Designing a minibinder for an Actinomadura MmcQ/YjbR family protein

The target is an MmcQ/YjbR family DNA-binding protein from Actinomadura.

Target sequence: MGVSWAAAASMSPEISRRPVAAQIEREFSGVVAWYGTVTQAWWAMVRVRGKYLLVEAKGPSELREAIVTARGWTWPA

Starting binder sequence: SKEYLYMLGDEAEDKRKELRSKGVPEKKALAQLARRVRLITAEVAWTAYQKGEDADHKDNIVRDFKEAIKTAKSLEEMVEKVKEVIDKYVDRLQ

Predicted structure:
């Protein structure tokens, strides 16, 4: 089962959204990250075993954690 | 491409048919279909990224699929709403 929709808890300091998203993309090759003004959430697309997972978080630190979790995800047999 | 996006809608329909054929109770089936729709959302958002769409456009796509999941009251309604979201964006995304 995908966990890409699960909301992350907790807040991170808000400095600037575009440079933070770009930094996350540099930290995780193949990841696309952004802040959604309509959803008011941080998002990332993470490619795992030929599929894209969409993860959601309330702040950039939580988004980093969600990306790490998603990259370690294994599909049930 | 447009064909790929329409295929994603067909995948939602195929999942609905699978759930109906297995007799999964409606509430559980809606949850399982919603998980498939979240994967579809990721694919459509990825397509938008490849076309150079900005964060606002990707966010609108995600919002529309979330709303489809949230508001659908049957498997058939969820597939209908998912296909409508795809149709809304297909021309812009090719």
């Amino acid at each position: 089962m995908g966990v890409s929709w699960a909301a992350a808890a907790s807040m991170s300091p808000e400095i600037s959204r575009r440079p933070v998203a770009a930094q996350i993309e540099r930290e995780f090759s193949g990841v696309v990250a952004w802040y959604g003004t309509v959803t008011q959430a941080w998002w990332a697309m993470v490619r795992v075993r030929g599929k894209y997972l969409l993860v959601e978080a309330k702040g950039p630190s939580e988004l980093r954690e969600a990306i790490v979790t998603a990259r370690g995800w294994t599909w049930p047999a | 491409s447009k064909e790929y996006l329409y295929m994603l809608g067909d995948e939602a329909e195929d999942k609905r048919k699978e759930l109906r054929s297995k007799g999964v109770p409606e509430k559980k089936a809606l949850a399982q279909l919603a998980r498939r729709v979240r994967l579809i959302t990721a694919e459509v958002a990825w397509t938008a990224y490849q076309k150079g769409e900005d964060a606002d456009h990707k966010d609108n796509i995600v919002r529309d699929f979330k709303e489809a999941i949230k508001t659908a009251k049957s498997l058939e309604e969820m597939v209908e709403k998912v296909k409508e979201v795809i149709d809304k964006y297909v021309d812009r995304l090719q």

All structures and binding outcomes here are computed predictions, with no experimental measurements behind them.

1. What does Tyr49Phe + Asp59Leu do to the starting binder? Result: The pair is predicted to be strongly deleterious, and the starting design remains the current lead. In the lead, Tyr49 on helix 2 rests against target Val32 and Met45. Asp59 on helix 3 hydrogen-bonds to the backbone of the target's Thr37–Thr39 loop, and also to Thr39 and Trp43. The new design cannot be placed reliably on the target. Leucine's side chain forms no hydrogen bonds, a plausible cause, though the substitutions are not tested separately.

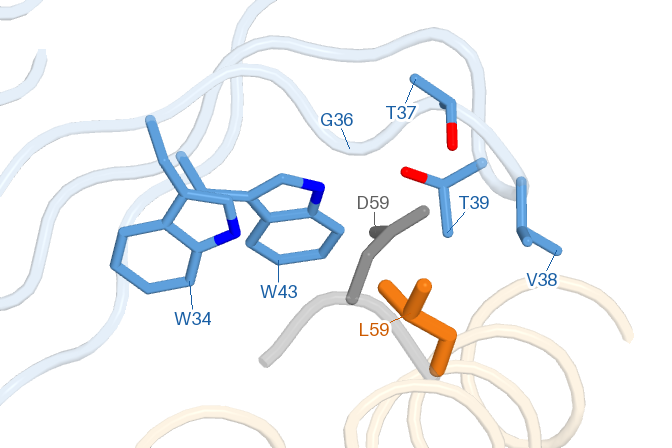
Asp59Leu beside target Trp34, Gly36–Thr39 and Trp43, with the old side chain gray, the new one orange and target residues blue. The close-ups each come from a single predicted structure, whose polar contacts are dashed; only those that persist from model to model count as bonds in the text.

2. How does the binder respond to Glu43Arg, a charge reversal on helix 2? Result: The substitution is predicted to be neutral and is not kept. Glutamate only grazes target Tyr52, whereas arginine lies against it, but binder Ala42 loses contact with target Leu54. The gain and loss may offset each other.

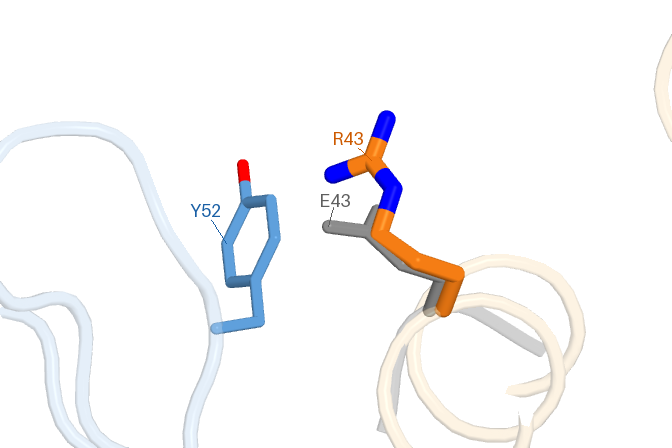
Glu43Arg shown with target Tyr52.

3. What happens with Arg38Lys + Glu43Leu, both on helix 2? Result: This design is expected to hurt binding, so the current lead stands. Binder Arg38 has no consistent target contact, and Glu43 only brushes target Tyr52, yet the altered binder has no dependable bound arrangement. These sparse contacts do not explain the setback.

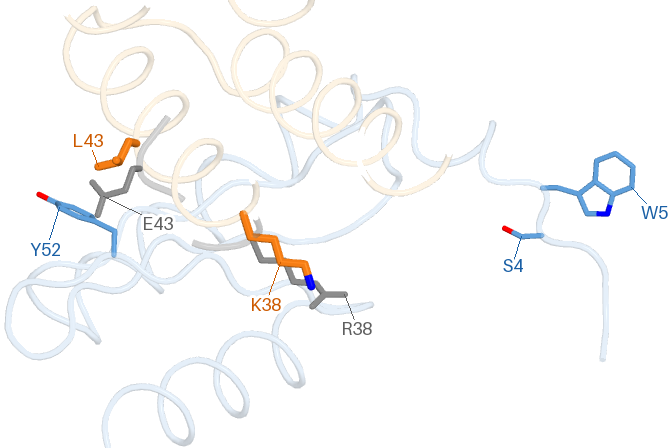
Arg38Lys + Glu43Leu shown with target Ser4, Trp5 and Tyr52.

4. How does Glu43Tyr + Asp59Ile compare with the current lead? Result: It is expected to hurt greatly and is set aside. Binder Glu43 has little contact to lose at target Tyr52, while Asp59 is hydrogen-bonded into the target's Thr37–Thr39 loop. The new complex is too uncertain to show contacts. Putting a hydrocarbon in place of Asp59 is again the likelier cause, although the tyrosine may contribute.

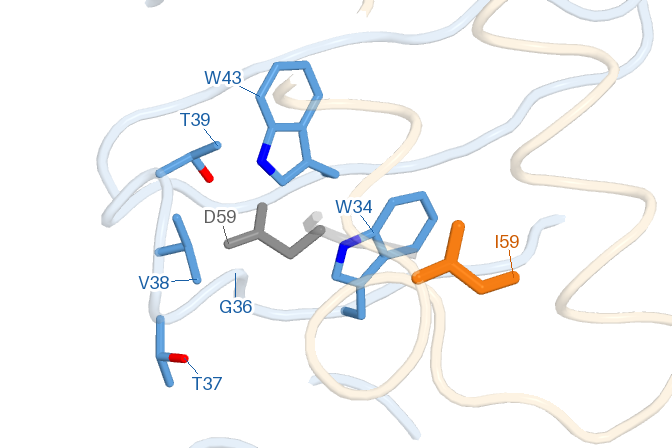
Asp59Ile, superimposed on the earlier design's pose, with target Trp34, Gly36–Thr39 and Trp43.

5. What is the effect of Trp46Met + Val62Tyr? Result: The combination is predicted to be highly deleterious, leaving the current lead in place. Binder Trp46 on helix 2 contacts target Val32, Met45 and Tyr52, and Val62 on helix 3 sits against target Trp43 and Leu54. One side chain shrinks as the other grows, and no trustworthy binding geometry emerges. This design alone cannot show which change matters.

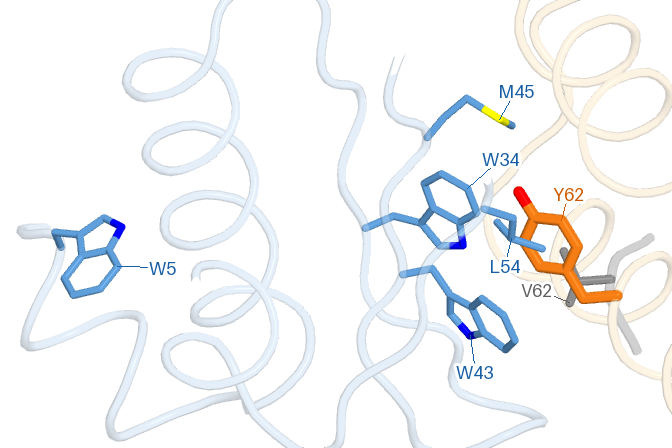
Val62Tyr among target Trp5, Trp34, Trp43, Met45 and Leu54.

6. What does Trp46Met do on its own? Result: It is predicted to be beneficial, and this design becomes the current lead. Methionine keeps contact with target Met45 and Tyr52, giving up tryptophan's contact with Val32 and its hydrogen bond to Tyr52. Binder Ala45 now meets target Met45 while Tyr49 leaves it, and binder Ala42 loses target Leu53 and Leu54. A slimmer, flexible side chain may let helix 2 settle more comfortably on the target's strands. The comparison also points to Val62Tyr as the problem in design 5, perhaps because tyrosine is too bulky there.

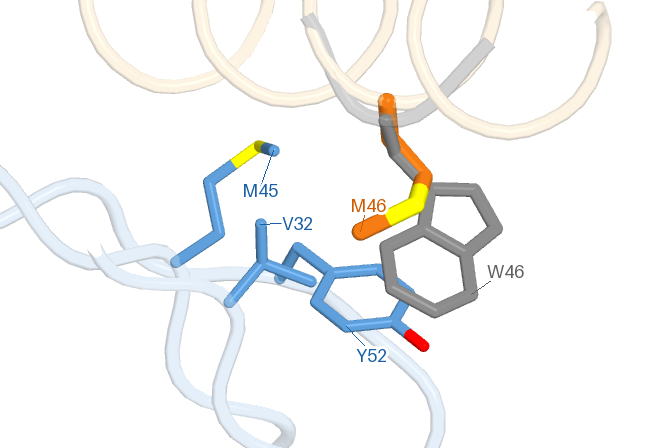
Trp46Met shown with target Val32, Met45 and Tyr52.

7. With Met46 in place, what comes of Ala42Thr + Asp59Phe? Result: Together they are expected to hurt badly, and neither is carried forward. In the current lead, Ala42 on helix 2 touches target Tyr52, and Asp59 bonds to the target's Thr37–Thr39 loop. The new design's placement is unresolved. Phenylalanine cannot replace those hydrogen bonds, and branched threonine may crowd the strand, so either could be responsible.

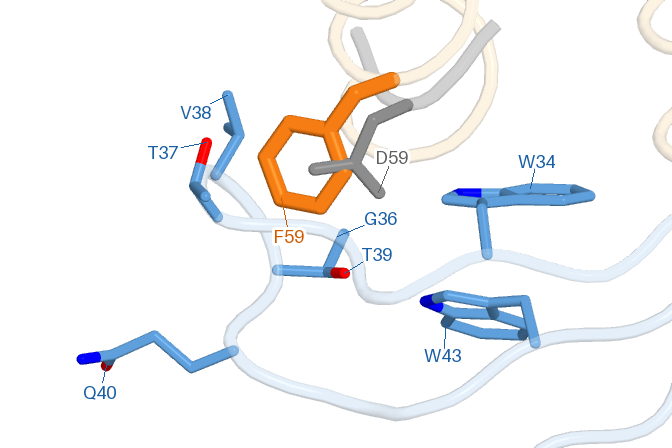
Asp59Phe, superimposed on the earlier design's pose, with target Trp34, Gly36–Gln40 and Trp43.

8. What follows when Lys58Met + Arg63Gln removes positive charge from helix 3? Result: The pair is expected to help, and both substitutions join Met46 in the current lead. Met58 lies against target Trp34 as lysine did, while Gln63 keeps arginine's contact with target Val38 and adds Thr39. Binder Ala42 and Ala55 pick up target Leu54 and Trp34, respectively, and Asp59 stops packing against target Val38. Uncharged side chains may be easier to bury beside these largely nonpolar groups, but the credit cannot be divided between them.

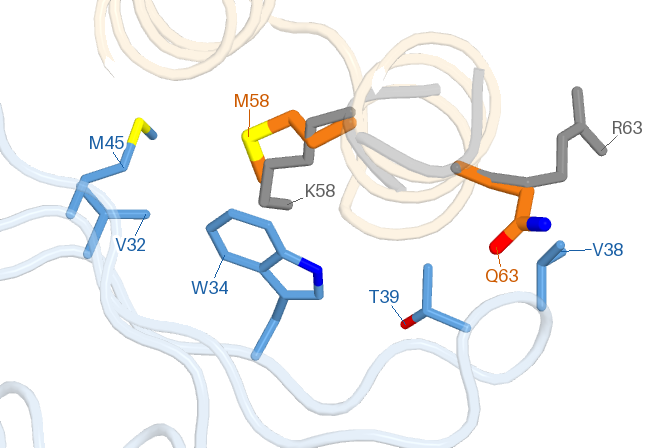
Lys58Met + Arg63Gln with target Val32, Trp34, Val38, Thr39 and Met45.

9. How does the branched side chain of Met46Ile fare? Result: It is predicted to be neutral, so methionine stays. Isoleucine reaches the same target residues, Met45 and Tyr52, although binder Ala42 loses target Leu54. The site appears to accept either medium-sized hydrophobic residue.

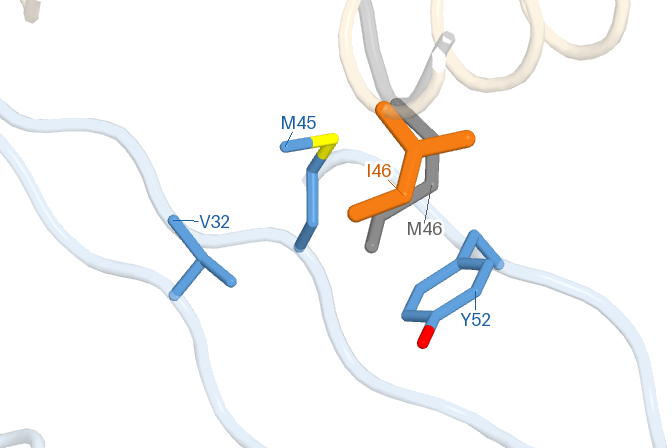
Met46Ile shown with target Val32, Met45 and Tyr52.

10. What does Ala42Gln do on helix 2? Result: This substitution is predicted to be strongly deleterious and is dropped. Alanine nestles against target Tyr52 and Leu54. Glutamine hydrogen-bonds to the backbone of both and contacts Leu53 and Leu54, while binder Thr41 loses its hold on target Leu54. The longer side chain probably disturbs the close fit of helix against strand, at a cost the new hydrogen bonds do not repay.

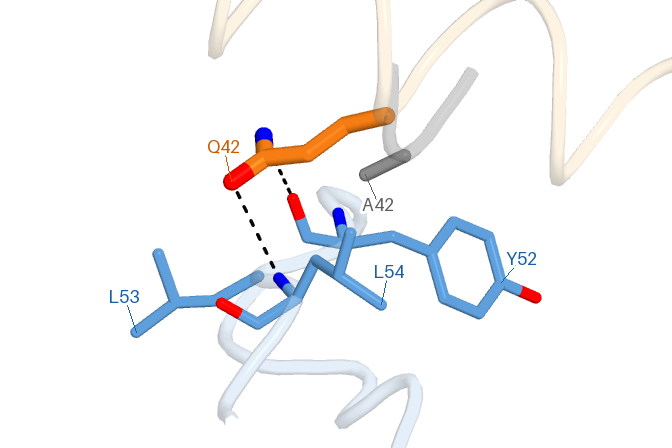
Ala42Gln beside target Tyr52, Leu53 and Leu54.

11. What about the neighbouring substitutions Asp59Ile + Asn60Ile on helix 3? Result: They are expected to hurt severely, and the current lead is unchanged. Binder Asn60 only skims target Val38, whereas Asp59 lies against target Gly36 and Thr39 and bonds to the loop backbone. No reliable complex is modelled afterwards. Every design that removes this aspartate fares much worse, suggesting that its carboxylate anchors the binder, although each also carries another substitution.

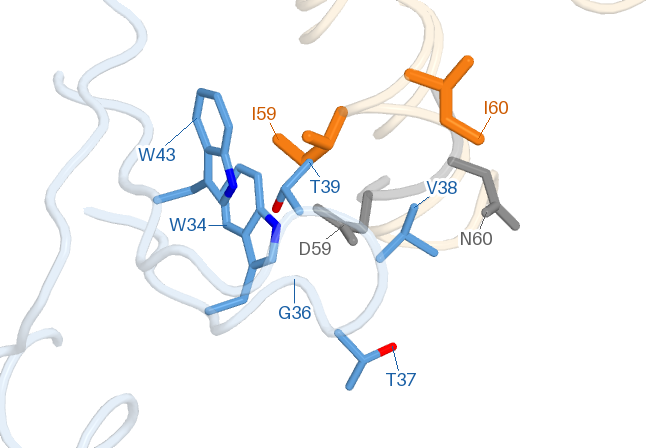
Asp59Ile + Asn60Ile with target Trp34, Gly36–Thr39 and Trp43.

12. How does Tyr49Arg, which adds a positive charge to helix 2, affect the design? Result: It is expected to make little difference and is not adopted. Arginine preserves tyrosine's contact with target Val32 and forms a salt bridge with target Glu25, while binder Met46 also reaches Val32. The salt bridge may only just repay the cost of drawing both charges away from water.

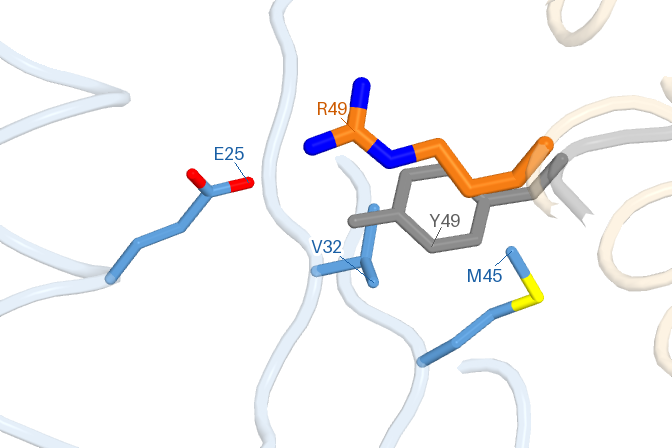
Tyr49Arg shown with target Glu25, Val32 and Met45.

13. What does Tyr49His do at the same position? Result: Histidine is predicted to be beneficial, and it enters the current lead alongside Met46, Met58 and Gln63. The old and new rings both rest on target Val32, so the contacts do not explain the gain. A smaller, polar ring may simply suit this spot better.

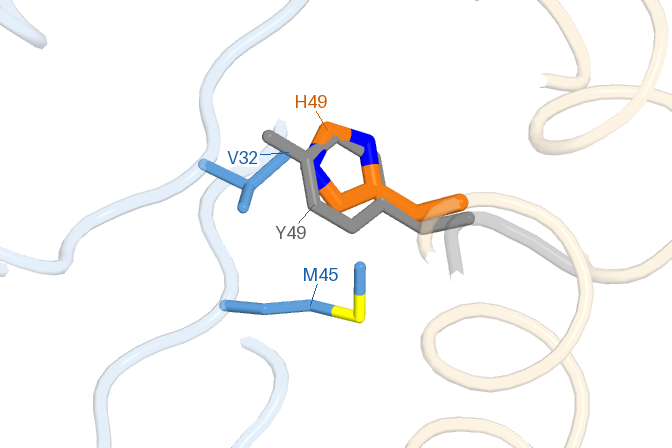
Tyr49His shown with target Val32 and Met45.

14. What is the effect of Gln50Arg, one step further along helix 2? Result: The change is predicted to be neutral, and Gln50 is retained. Either side chain makes only glancing contact with target Tyr52, so the added charge seems to have little to act on.

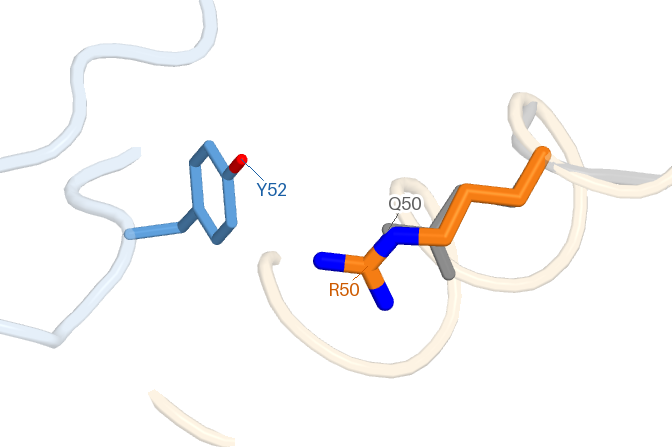
Gln50Arg shown with target Tyr52.

15. What happens when Glu43Gln swaps an acid for its amide? Result: It is expected neither to help nor to hurt appreciably, so the current lead keeps Glu43. Glutamate lies at the fringe of target Lys51 and Tyr52. Glutamine hydrogen-bonds to the Tyr52 backbone, and binder Ala42 gains target Leu53. As with arginine here, closer contact brings no clear predicted advantage.

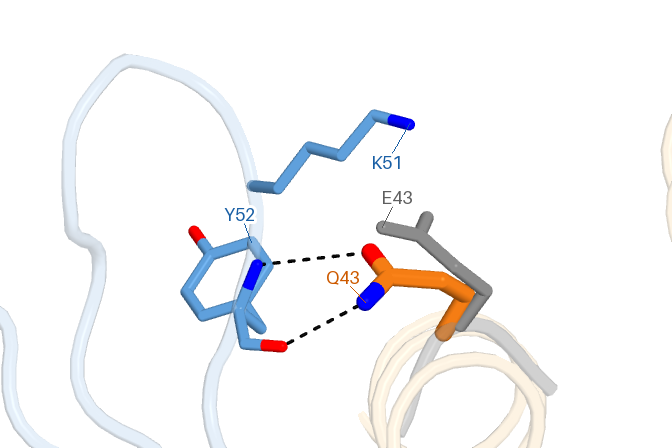
Glu43Gln shown with target Lys51 and Tyr52.

16. How does the binder fare with Ala12Leu + Met58Val? Result: The pair is predicted to be highly deleterious and is discarded. Position 12 on helix 1 has no lasting target contact in either form. Met58 spans target Val32 and Trp34 in the current lead, but valine reaches only Trp34, and binder Asp59 loses its hydrogen bond to target Trp43. Valine's short reach and weaker preference for helices could account for this, though Leu12 might also disturb the binder's own fold.

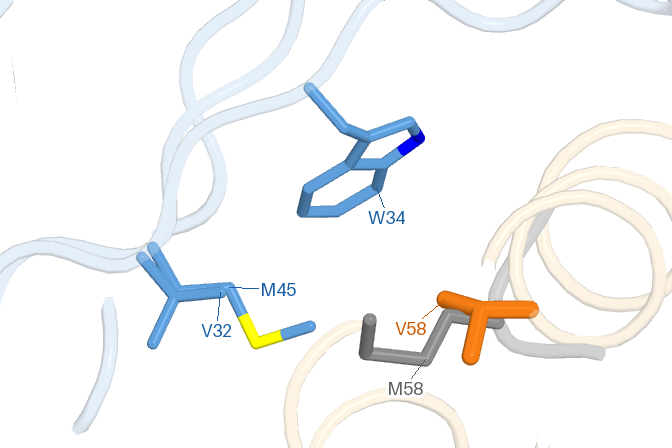
Met58Val shown with target Val32, Trp34 and Met45.

17. What comes of Ala42Ser + Gln63Met? Result: This design is expected to hurt binding, and the current lead stands. Serine keeps alanine's contact with target Tyr52 and adds a hydrogen bond to its backbone. Met63 touches target Val38 and Thr39 just as glutamine does. Binder Leu39 and Asp59 also gain contact with target Trp75 and Val38, respectively. The contacts offer no clear reason for the decline; burying a hydroxyl at position 42 may be costly, but neither substitution is isolated.

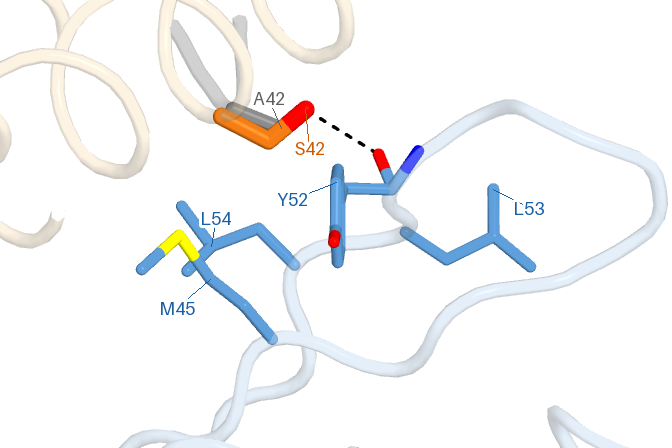
Ala42Ser with target Met45, Tyr52, Leu53 and Leu54.

The best design overall is design 13, which carries Trp46Met + Tyr49His + Lys58Met + Arg63Gln. Together these substitutions are expected to help greatly relative to the start, and the interface is modelled with confidence.

Final binder sequence: SKEYLYMLGDEAEDKRKELRSKGVPEKKALAQLARRVRLITAEVAMTAHQKGEDADHMDNIVQDFKEAIKTAKSLEEMVEKVKEVIDKYVDRLQ

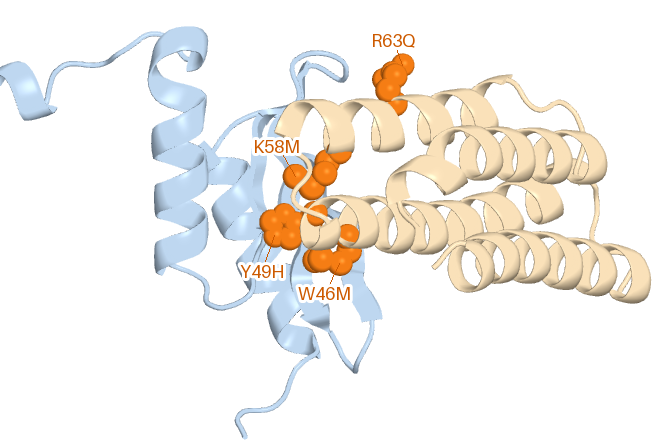
The whole final complex, with the target pale blue, the binder pale orange and the side chains that differ from the start as orange spheres.

What does this target want from a binder? On helix 3, the predictions favor an aspartate at position 59, hydrogen-bonded to the target's Thr37–Thr39 loop and Trp43. Around it they favor Met58 and Gln63, introduced as a pair: a long nonpolar side chain across target Val32 and Trp34, and a neutral amide beside target Val38 and Thr39. A compact Val62 fits against target Trp43 and Leu54. Binder Ala55 meets target Trp34, and Lys66 lies along target Trp43 with a salt bridge to Glu56, though neither binder position is varied.

On helix 2, the predictions favor modest side chains facing the target's strands: alanine at 42 against target Tyr52, methionine or isoleucine at 46 against target Met45 and Tyr52, and histidine at 49 against target Val32. Binder Thr41 and Ala45, also unvaried, complete this face by touching target Leu54 and Met45.

The predictions weigh against glutamine at binder position 42 and, on evidence from paired substitutions, against hydrophobic replacements for Asp59, tyrosine at 62 and possibly valine at 58. An added hydrogen bond at 43 or salt bridge at 49 brings no clear predicted gain. Overall, they favor preserving the aspartate's bonds to the loop and surrounding it with side chains that fit the target's nonpolar surface without crowding it.